# Designing a minibinder against a staphylococcal protein adenylyltransferase

The target was a protein adenylyltransferase from Staphylococcus, possibly a single domain of it.

Target sequence: MKYKATFQDEYLIDSNLLGAKTIDELERLEKVAFYFAEGLMEAEGYDFLFPLTISSIKLLHKKLFEKIYSFAGEFRDVSLMKENTHFCEPQYINTHINKLIENFILENEWSDIKIAAEKLTYYKTELNMIHPFREGNGRTIRLIIKEIAKLKGYEWRTDLLDRESYLEAMRESSWNEDALIKIFDDTLFLS

Starting binder: SKKELIKEELLKRLEEMKKAIEERGLAGIAPEIYETLKRAVEESEDFSAEDFYNAFLDVAVKYADNKKVMKVFEEYIEDIAEVLR

This is the structural model for those sequences.
């Protein structure tokens, strides 16, 4: 999905480390490179992510994107928007993420799938509205949510997602979380 | 050894990918792609998924403007990753 920022495509081309000269080339190369980075992360494991901190979130993004973008592991310093959604202003990203981390530290056990679905919807929606990186937010946030679920005793089966339904639920989540909660309820399982 | 079984399965996937590239009319370059990736598999005494991924990405960078080659890479990347898990 294309972001609205001044010269976003040109910035991604200028920042890519893969030698892509067009957005089409970048999209093709990025897909290959990301799949490998994700595979290496699965083999290494996600222990470094916890306890959750700004540094661990940045490190996750760095590990995923360091071969792809020069900005890997760094929060953006420009405003971003997608469609009609203005994401968090850059100067407030750290504050908003720290508040979200504080809420997570205070979480009790999630006693059933319904509670887990509601909580994961909250964290996913909040992280998505913050949108801390110039690119790679969706993929990074998905992995954070998957690992948070695992920490709480749940497996989020992202392979069961219907792409169109998931994207629509994500779009709606800024004003109505019901569809996203339903998707989590249908795709979460006890570990 | 388990590493040797992984290497054998990976080489089978690379042969399938070579054929897929040939079937798209690129028989002139398919052998070079195959041999480059085959060397990455065979020449590593202490084989690692990361070293192979880096070699694969270097090849993908070289052929980034060739849509037919890149489409085949996209089709095989899941199979290759599964072998390396």

All structures and binding changes here were computed by structure prediction, and none was measured.

## The helices facing target Tyr35 and Phe36

The first variant was E74G/A81Q. Binder Glu74 formed a salt bridge with target Lys31, while binder Ala81 grazed target Tyr35. The modelled interaction got weaker. Gln81 hydrogen-bonded to the backbone of target Tyr35 and lay against Gly39, but Gly74 made no lasting contact. Losing the charge pair, and putting a flexible glycine in helix 4, probably outweighed the gain.

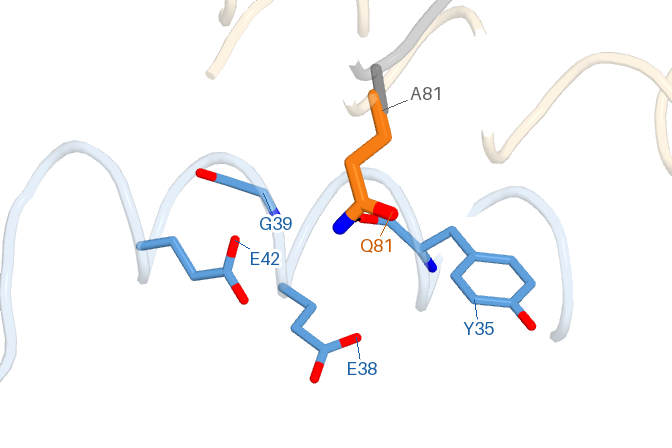
A81Q beside target Tyr35, Gly39 and Glu42, with the old side chain gray, the new one orange and target residues blue. Throughout, dashed lines are the polar contacts of just the one model drawn; only those that persist from model to model count as bonds in the text.

A60E/I77V changed an alanine in helix 3 that brushed target Leu29 and an isoleucine in helix 4 resting on target Val32 and Tyr35. It was a much poorer predicted binder. Val77 kept those contacts and added target Phe36, but Glu60 pressed against target Leu29 and Val32, where a carboxylate may be poorly solvated. Binder Asp65 also approached the like-charged target Glu25.

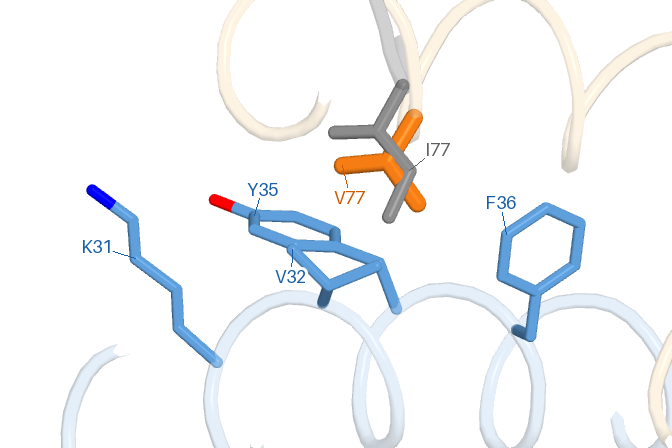
I77V with target Val32, Tyr35 and Phe36.

In R13K/V41A/V61R/I77N, binder Arg13 and Val41 lay away from the interface, Val61 touched target Leu29, and Ile77 covered target Val32 and Tyr35. The variant came out far behind in the prediction. Arg61 reached target Leu18 as well as Leu29, and Asn77 kept the isoleucine's partners. Both put polar groups on greasy surface, a plausible cost, though the distant substitutions may have affected the fold.

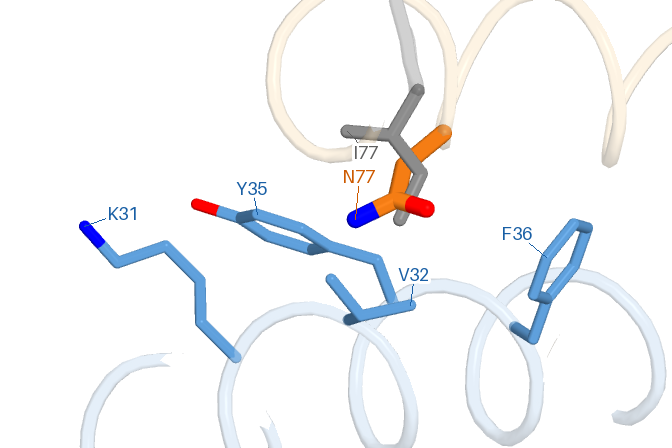
I77N with target Val32, Tyr35 and Phe36.

Y53E/R85K replaced the helix 3 tyrosine lying on target Phe36 and Leu40, and the terminal arginine that skimmed target Gly39 and Glu42. Predicted binding weakened. Glu53 gained a salt bridge with target Lys67 but left Leu40, while binder Lys85 settled against target Gly39 and Glu42. The new charge pair seemed a poor trade for an aromatic ring.

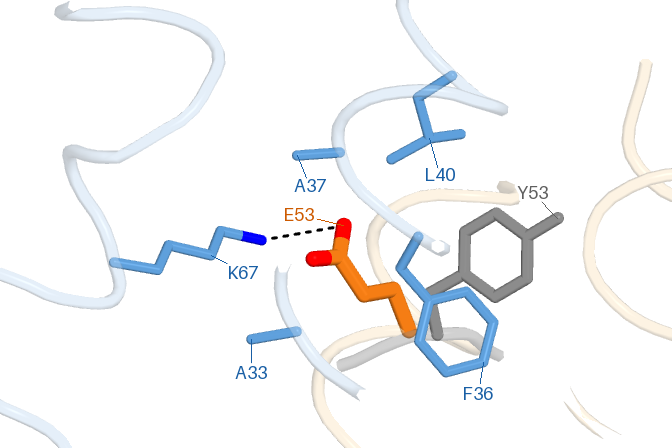
Y53E with target Phe36, Leu40 and Lys67.

## The edges and the connecting loop

E50P/D65L/M70K/E74K spanned the site. Binder Glu50 touched target Leu40, Asp65 in the loop grazed target Glu25 and Arg28, Met70 lay on target Arg28 and Leu29, and Glu74 paired with target Lys31. The modelled interaction got much weaker, with no reliable placement of the binder. The new lysines may have been repelled by target Arg28 and Lys31.

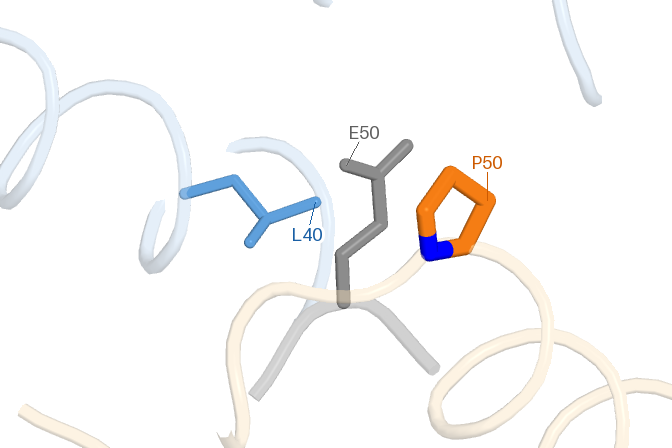
E50P near target Leu40, with the variant superimposed on the working design's pose.

Y53Q/M70L exchanged the binder's ring on target Phe36 and Leu40 and its methionine on target Arg28 and Leu29. This was a poorer predicted binder. Gln53 kept both partners and added target Lys67, while Leu70 lost target Leu29. Thinner hydrophobic cover at either position could explain the decline.

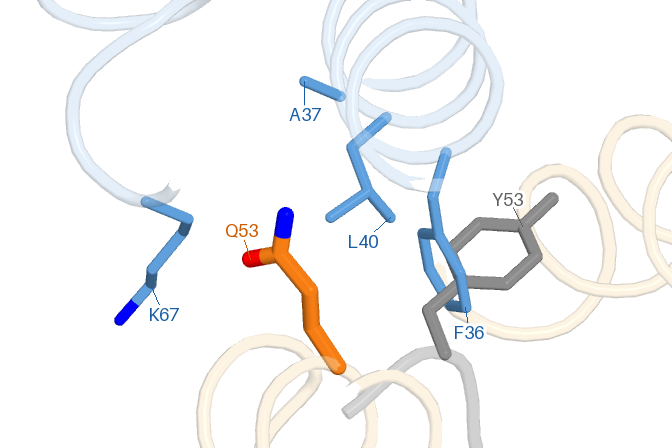
Y53Q with target Phe36, Leu40 and Lys67.

Next came N54F/L57S/A64S/K67Q. Binder Asn54 hydrogen-bonded to target Lys67, and Leu57 sat on target Leu18 and Ala33. Binder Ala64 touched target Leu29 and made a backbone hydrogen bond to Arg28, which the binder's own Lys67 brushed. The variant fell far behind in the prediction, and its docking was uncertain. Removing a hydrogen-bonding amide and a central leucine together was a likely cause.

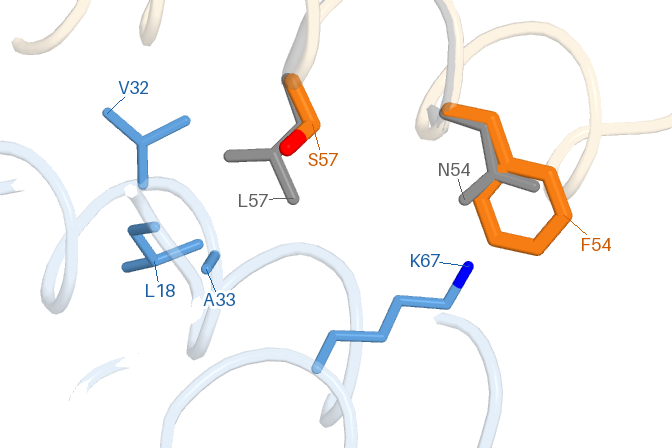
L57S and N54F near target Leu18, Ala33 and Lys67, overlaid on the working design's pose.

Y53I/V61F/D65R/M70L altered binder Tyr53 on target Phe36 and Leu40, Val61 on target Leu29, Asp65 near target Glu25 and Arg28, and Met70 on target Arg28 and Leu29. Predicted binding dropped sharply, leaving no trustworthy complex. Three substitutions stayed hydrophobic, so side-chain shape may have mattered, as might an arginine placed near target Arg28.

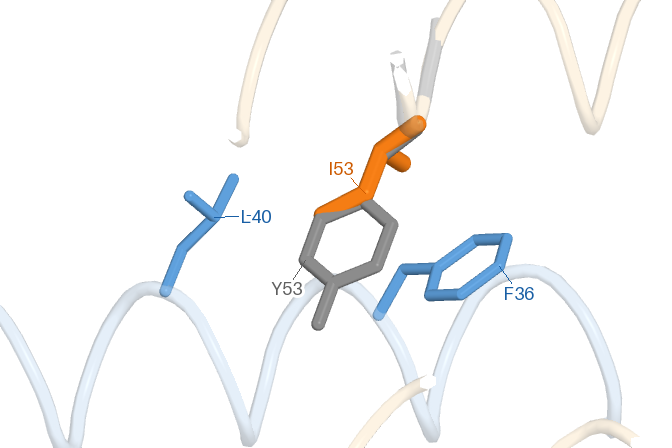
Y53I with target Phe36 and Leu40.

Y53H/A64L/E74Q/E78R again changed the binder tyrosine over target Phe36 and Leu40, along with Ala64 against target Arg28 and Leu29, Glu74 on target Lys31 and Glu78 on target Tyr35. The modelled interaction became far weaker, and the binder found no convincing position. A crowded loop and a lost salt bridge were possible reasons, but they could not be separated.

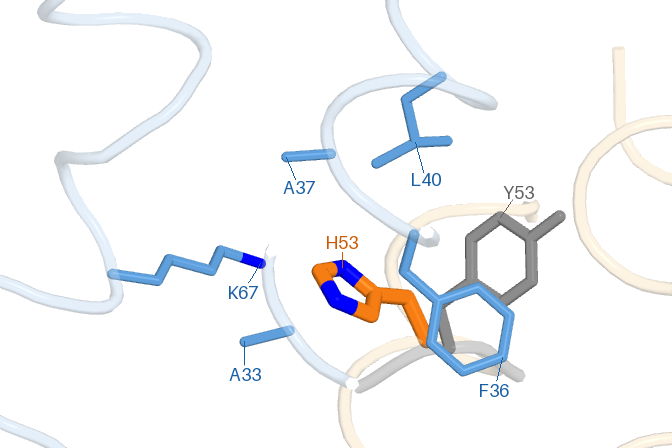
Y53H with target Phe36, Leu40 and Lys67.

## Along helix 4

In M70F/E74A/A81G/R85L, binder Met70 had covered target Arg28 and Leu29, and Glu74 had paired with target Lys31. Binder Ala81 and Arg85 had only skimmed target Tyr35 and the Gly39/Glu42 edge, respectively. The variant came out behind in the prediction. Phe70 added target Val32, Leu85 met target Gly39 and Gly81 stayed marginal, but Ala74 lost touch with the target. Extra packing apparently did not offset the missing salt bridge or another helical glycine.

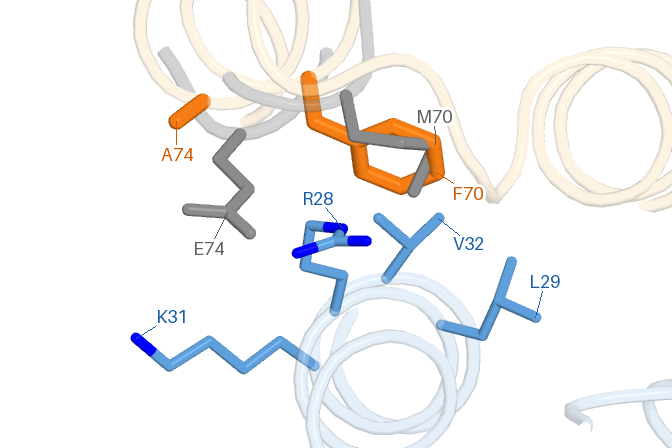
M70F and E74A with target Arg28, Leu29, Lys31 and Val32.

K67P/A81V replaced two binder residues with only glancing contacts, Lys67 with target Arg28 and Ala81 with target Tyr35. It was a much better predicted binder and became the working design. Val81 packed against target Phe36, Pro67 still only brushed target Arg28, and binder Ala64 gained target Glu25. Valine probably extended the hydrophobic patch, while proline may have steadied the start of helix 4 and removed a positive charge near the target's arginine. Neither was tested alone.

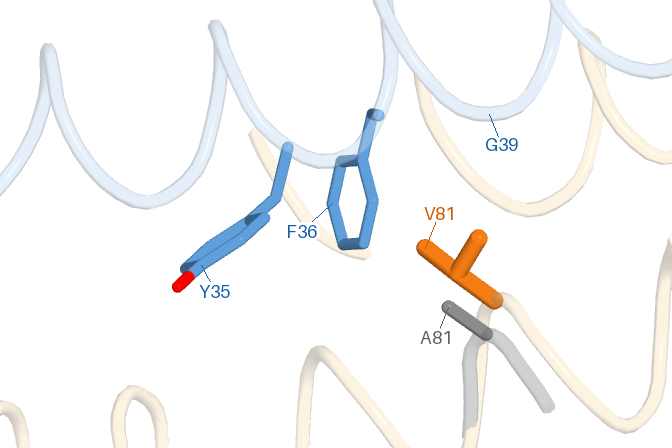
A81V with target Tyr35, Phe36 and Gly39.

On that background, F56L/V61S/D65F/E74K changed binder Phe56 on target Val32 and Phe36, Val61 on target Leu29, Asp65 near target Glu25 and Arg28, and the Glu74 partner of target Lys31. The modelled interaction weakened greatly, and no dependable pose emerged. Smaller side chains in helix 3 and a lysine facing a lysine could both have contributed.

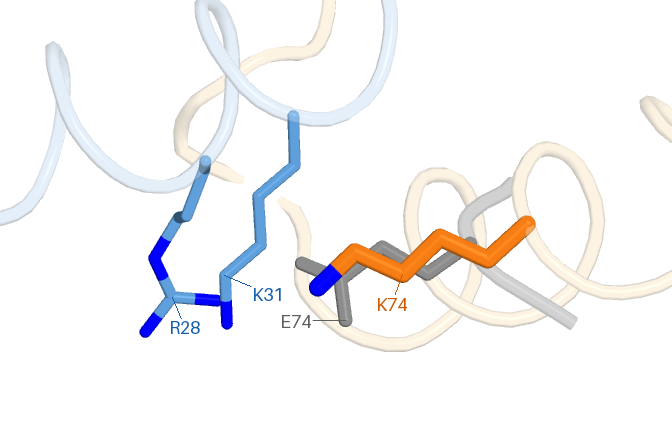
E74K with target Arg28 and Lys31.

## Helix 3 and its neighbors

F52L/N54D involved binder Phe52, which had no lasting target contact, and Asn54, hydrogen-bonded to target Lys67. The variant finished far behind in the prediction. Asp54 formed a salt bridge with that lysine, and Leu52 grazed target Phe36. Binder Tyr53 gained target Ala33 and Ala37, while Glu50 lost target Leu40 and Val61 lost target Leu29. Helix 3 may have shifted unfavorably despite the charge pair.

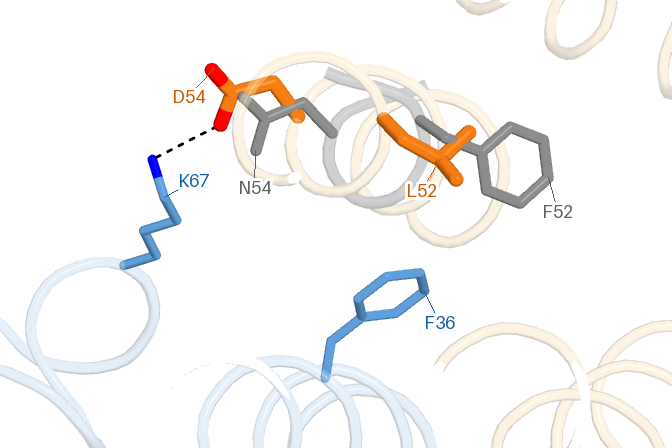
N54D and F52L with target Phe36 and Lys67.

L57V/P67K shortened the binder leucine on target Ala33 and restored lysine in place of the proline near target Arg28. It was a far poorer predicted binder than the working design. Both positions kept their partners, so the contacts explained little. The result suggested that Pro67, Leu57 or both mattered, since Val81 was still present.

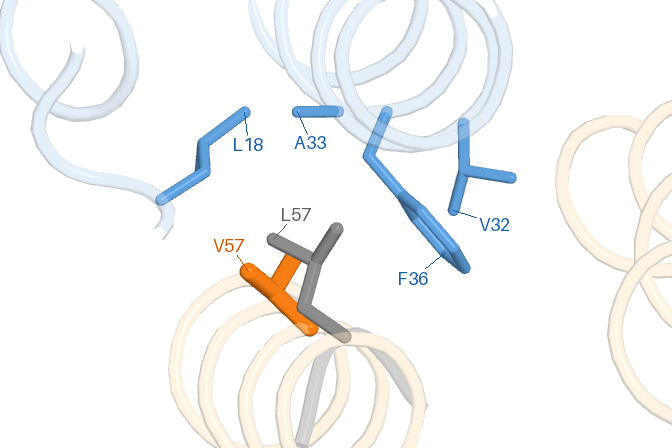
L57V with target Leu18, Val32, Ala33 and Phe36.

Y53L/L57E/A64E/E74R replaced binder Tyr53 on target Phe36 and Leu40, Leu57 on target Ala33, Ala64 against target Glu25, Arg28 and Leu29, and Glu74 on target Lys31. Predicted binding fell steeply, without a well-defined complex. A charge on the hydrophobic face and like charges opposite target Glu25 and Lys31 were all plausible penalties.

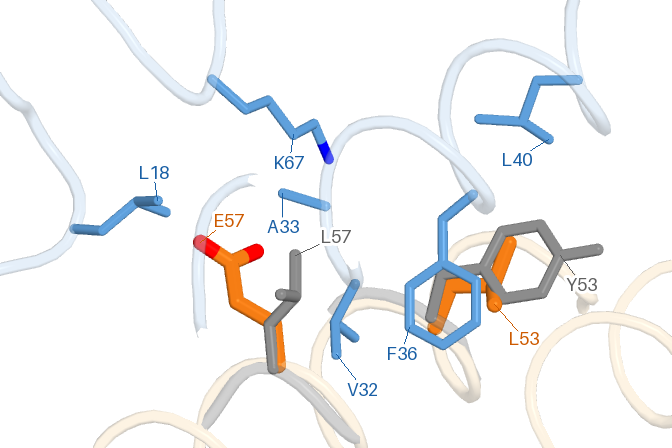
L57E and Y53L near target Ala33, Phe36 and Leu40, superimposed on the working design's pose.

A60M/R85V changed the binder alanine just touching target Leu29 and the arginine now resting on target Glu42. The modelled interaction got weaker. Met60 reached target Leu29 and Val32, and Val85 met target Gly39 and Ala43, but binder Val61 lost target Leu29. As with glutamate earlier, a longer residue at 60 may have crowded the interface.

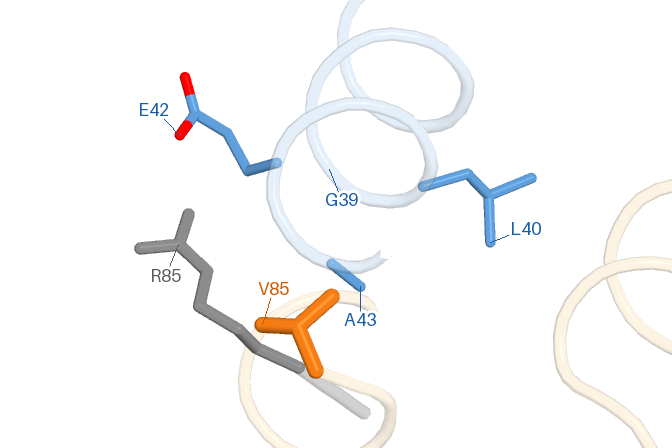
R85V with target Gly39, Glu42 and Ala43.

## The face from target Arg28 to Phe36

E74D/I77D shortened the binder's partner for target Lys31 and replaced the isoleucine now spanning target Val32, Tyr35 and Phe36. This variant came out behind in the prediction. Asp74 preserved the salt bridge, whereas Asp77 lost target Val32 and set a charge against the aromatic rings, making it the likelier culprit.

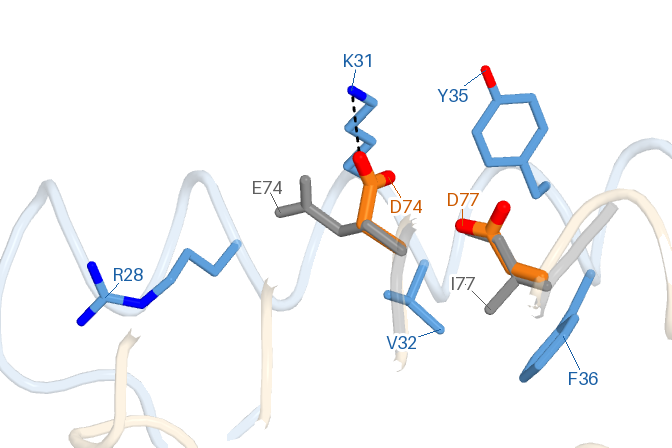
I77D and E74D with target Lys31, Val32, Tyr35 and Phe36.

In E9I/A64G/E78I/V83L, binder Glu9, Glu78 and Val83 had no persistent target contact in the working design. Binder Ala64 touched target Glu25 and Leu29 and hydrogen-bonded through its backbone to Arg28. The modelled interaction got stronger, and all four substitutions were kept. Ile78 packed on target Tyr35, Gly64 retained only the hydrogen bond, and Ile9 and Leu83 stayed off the target. Binder Val61 gained target Leu18 and Pro67 settled onto target Arg28, although Phe56 lost target Val32 and Glu50 lost a salt bridge with target Lys67. Added aromatic cover and a more accommodating loop may have shared the credit.

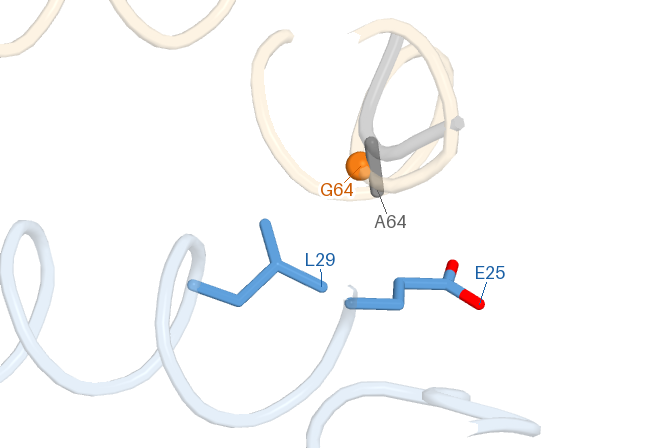
A64G with target Glu25 and Leu29.

## What the target wants

The best design carried E9I/A64G/K67P/E78I/A81V/V83L. It was a far better predicted binder than the start, with a confidently modelled interface.

Final binder: SKKELIKEILLKRLEEMKKAIEERGLAGIAPEIYETLKRAVEESEDFSAEDFYNAFLDVAVKYGDNPKVMKVFEEYIIDIVELLR

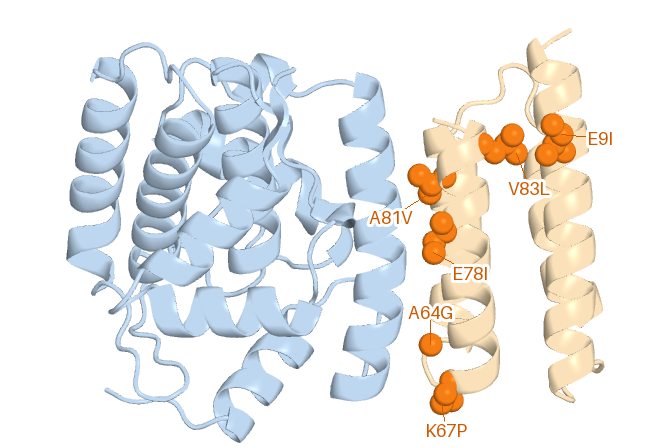
The final complex, with the target pale blue, the binder pale orange and side chains that differ from the start as orange spheres.

The predictions favored hydrophobic cover for target Tyr35, Phe36 and their neighbors, supplied by binder Tyr53 and Phe56 in helix 3 and the branched Ile77, Ile78 and Val81 in helix 4. Binder Leu57, Val61 and Met70 covered the adjoining patch of target Leu18, Leu29 and Ala33. Around the rim, the preferred arrangement had an acid at binder 74 facing target Lys31, a neutral Asn54 bonding to target Lys67, and small Gly64 with Pro67 beside target Arg28.

The predictions argued against polar or charged residues at binder 57, 61 and 77, long side chains at 60, replacing Tyr53, and positive charge opposite target Arg28 and Lys31. New salt bridges to target Lys67 did not make up for disturbed packing. Because every variant combined substitutions, each of these single-position preferences remains an inference.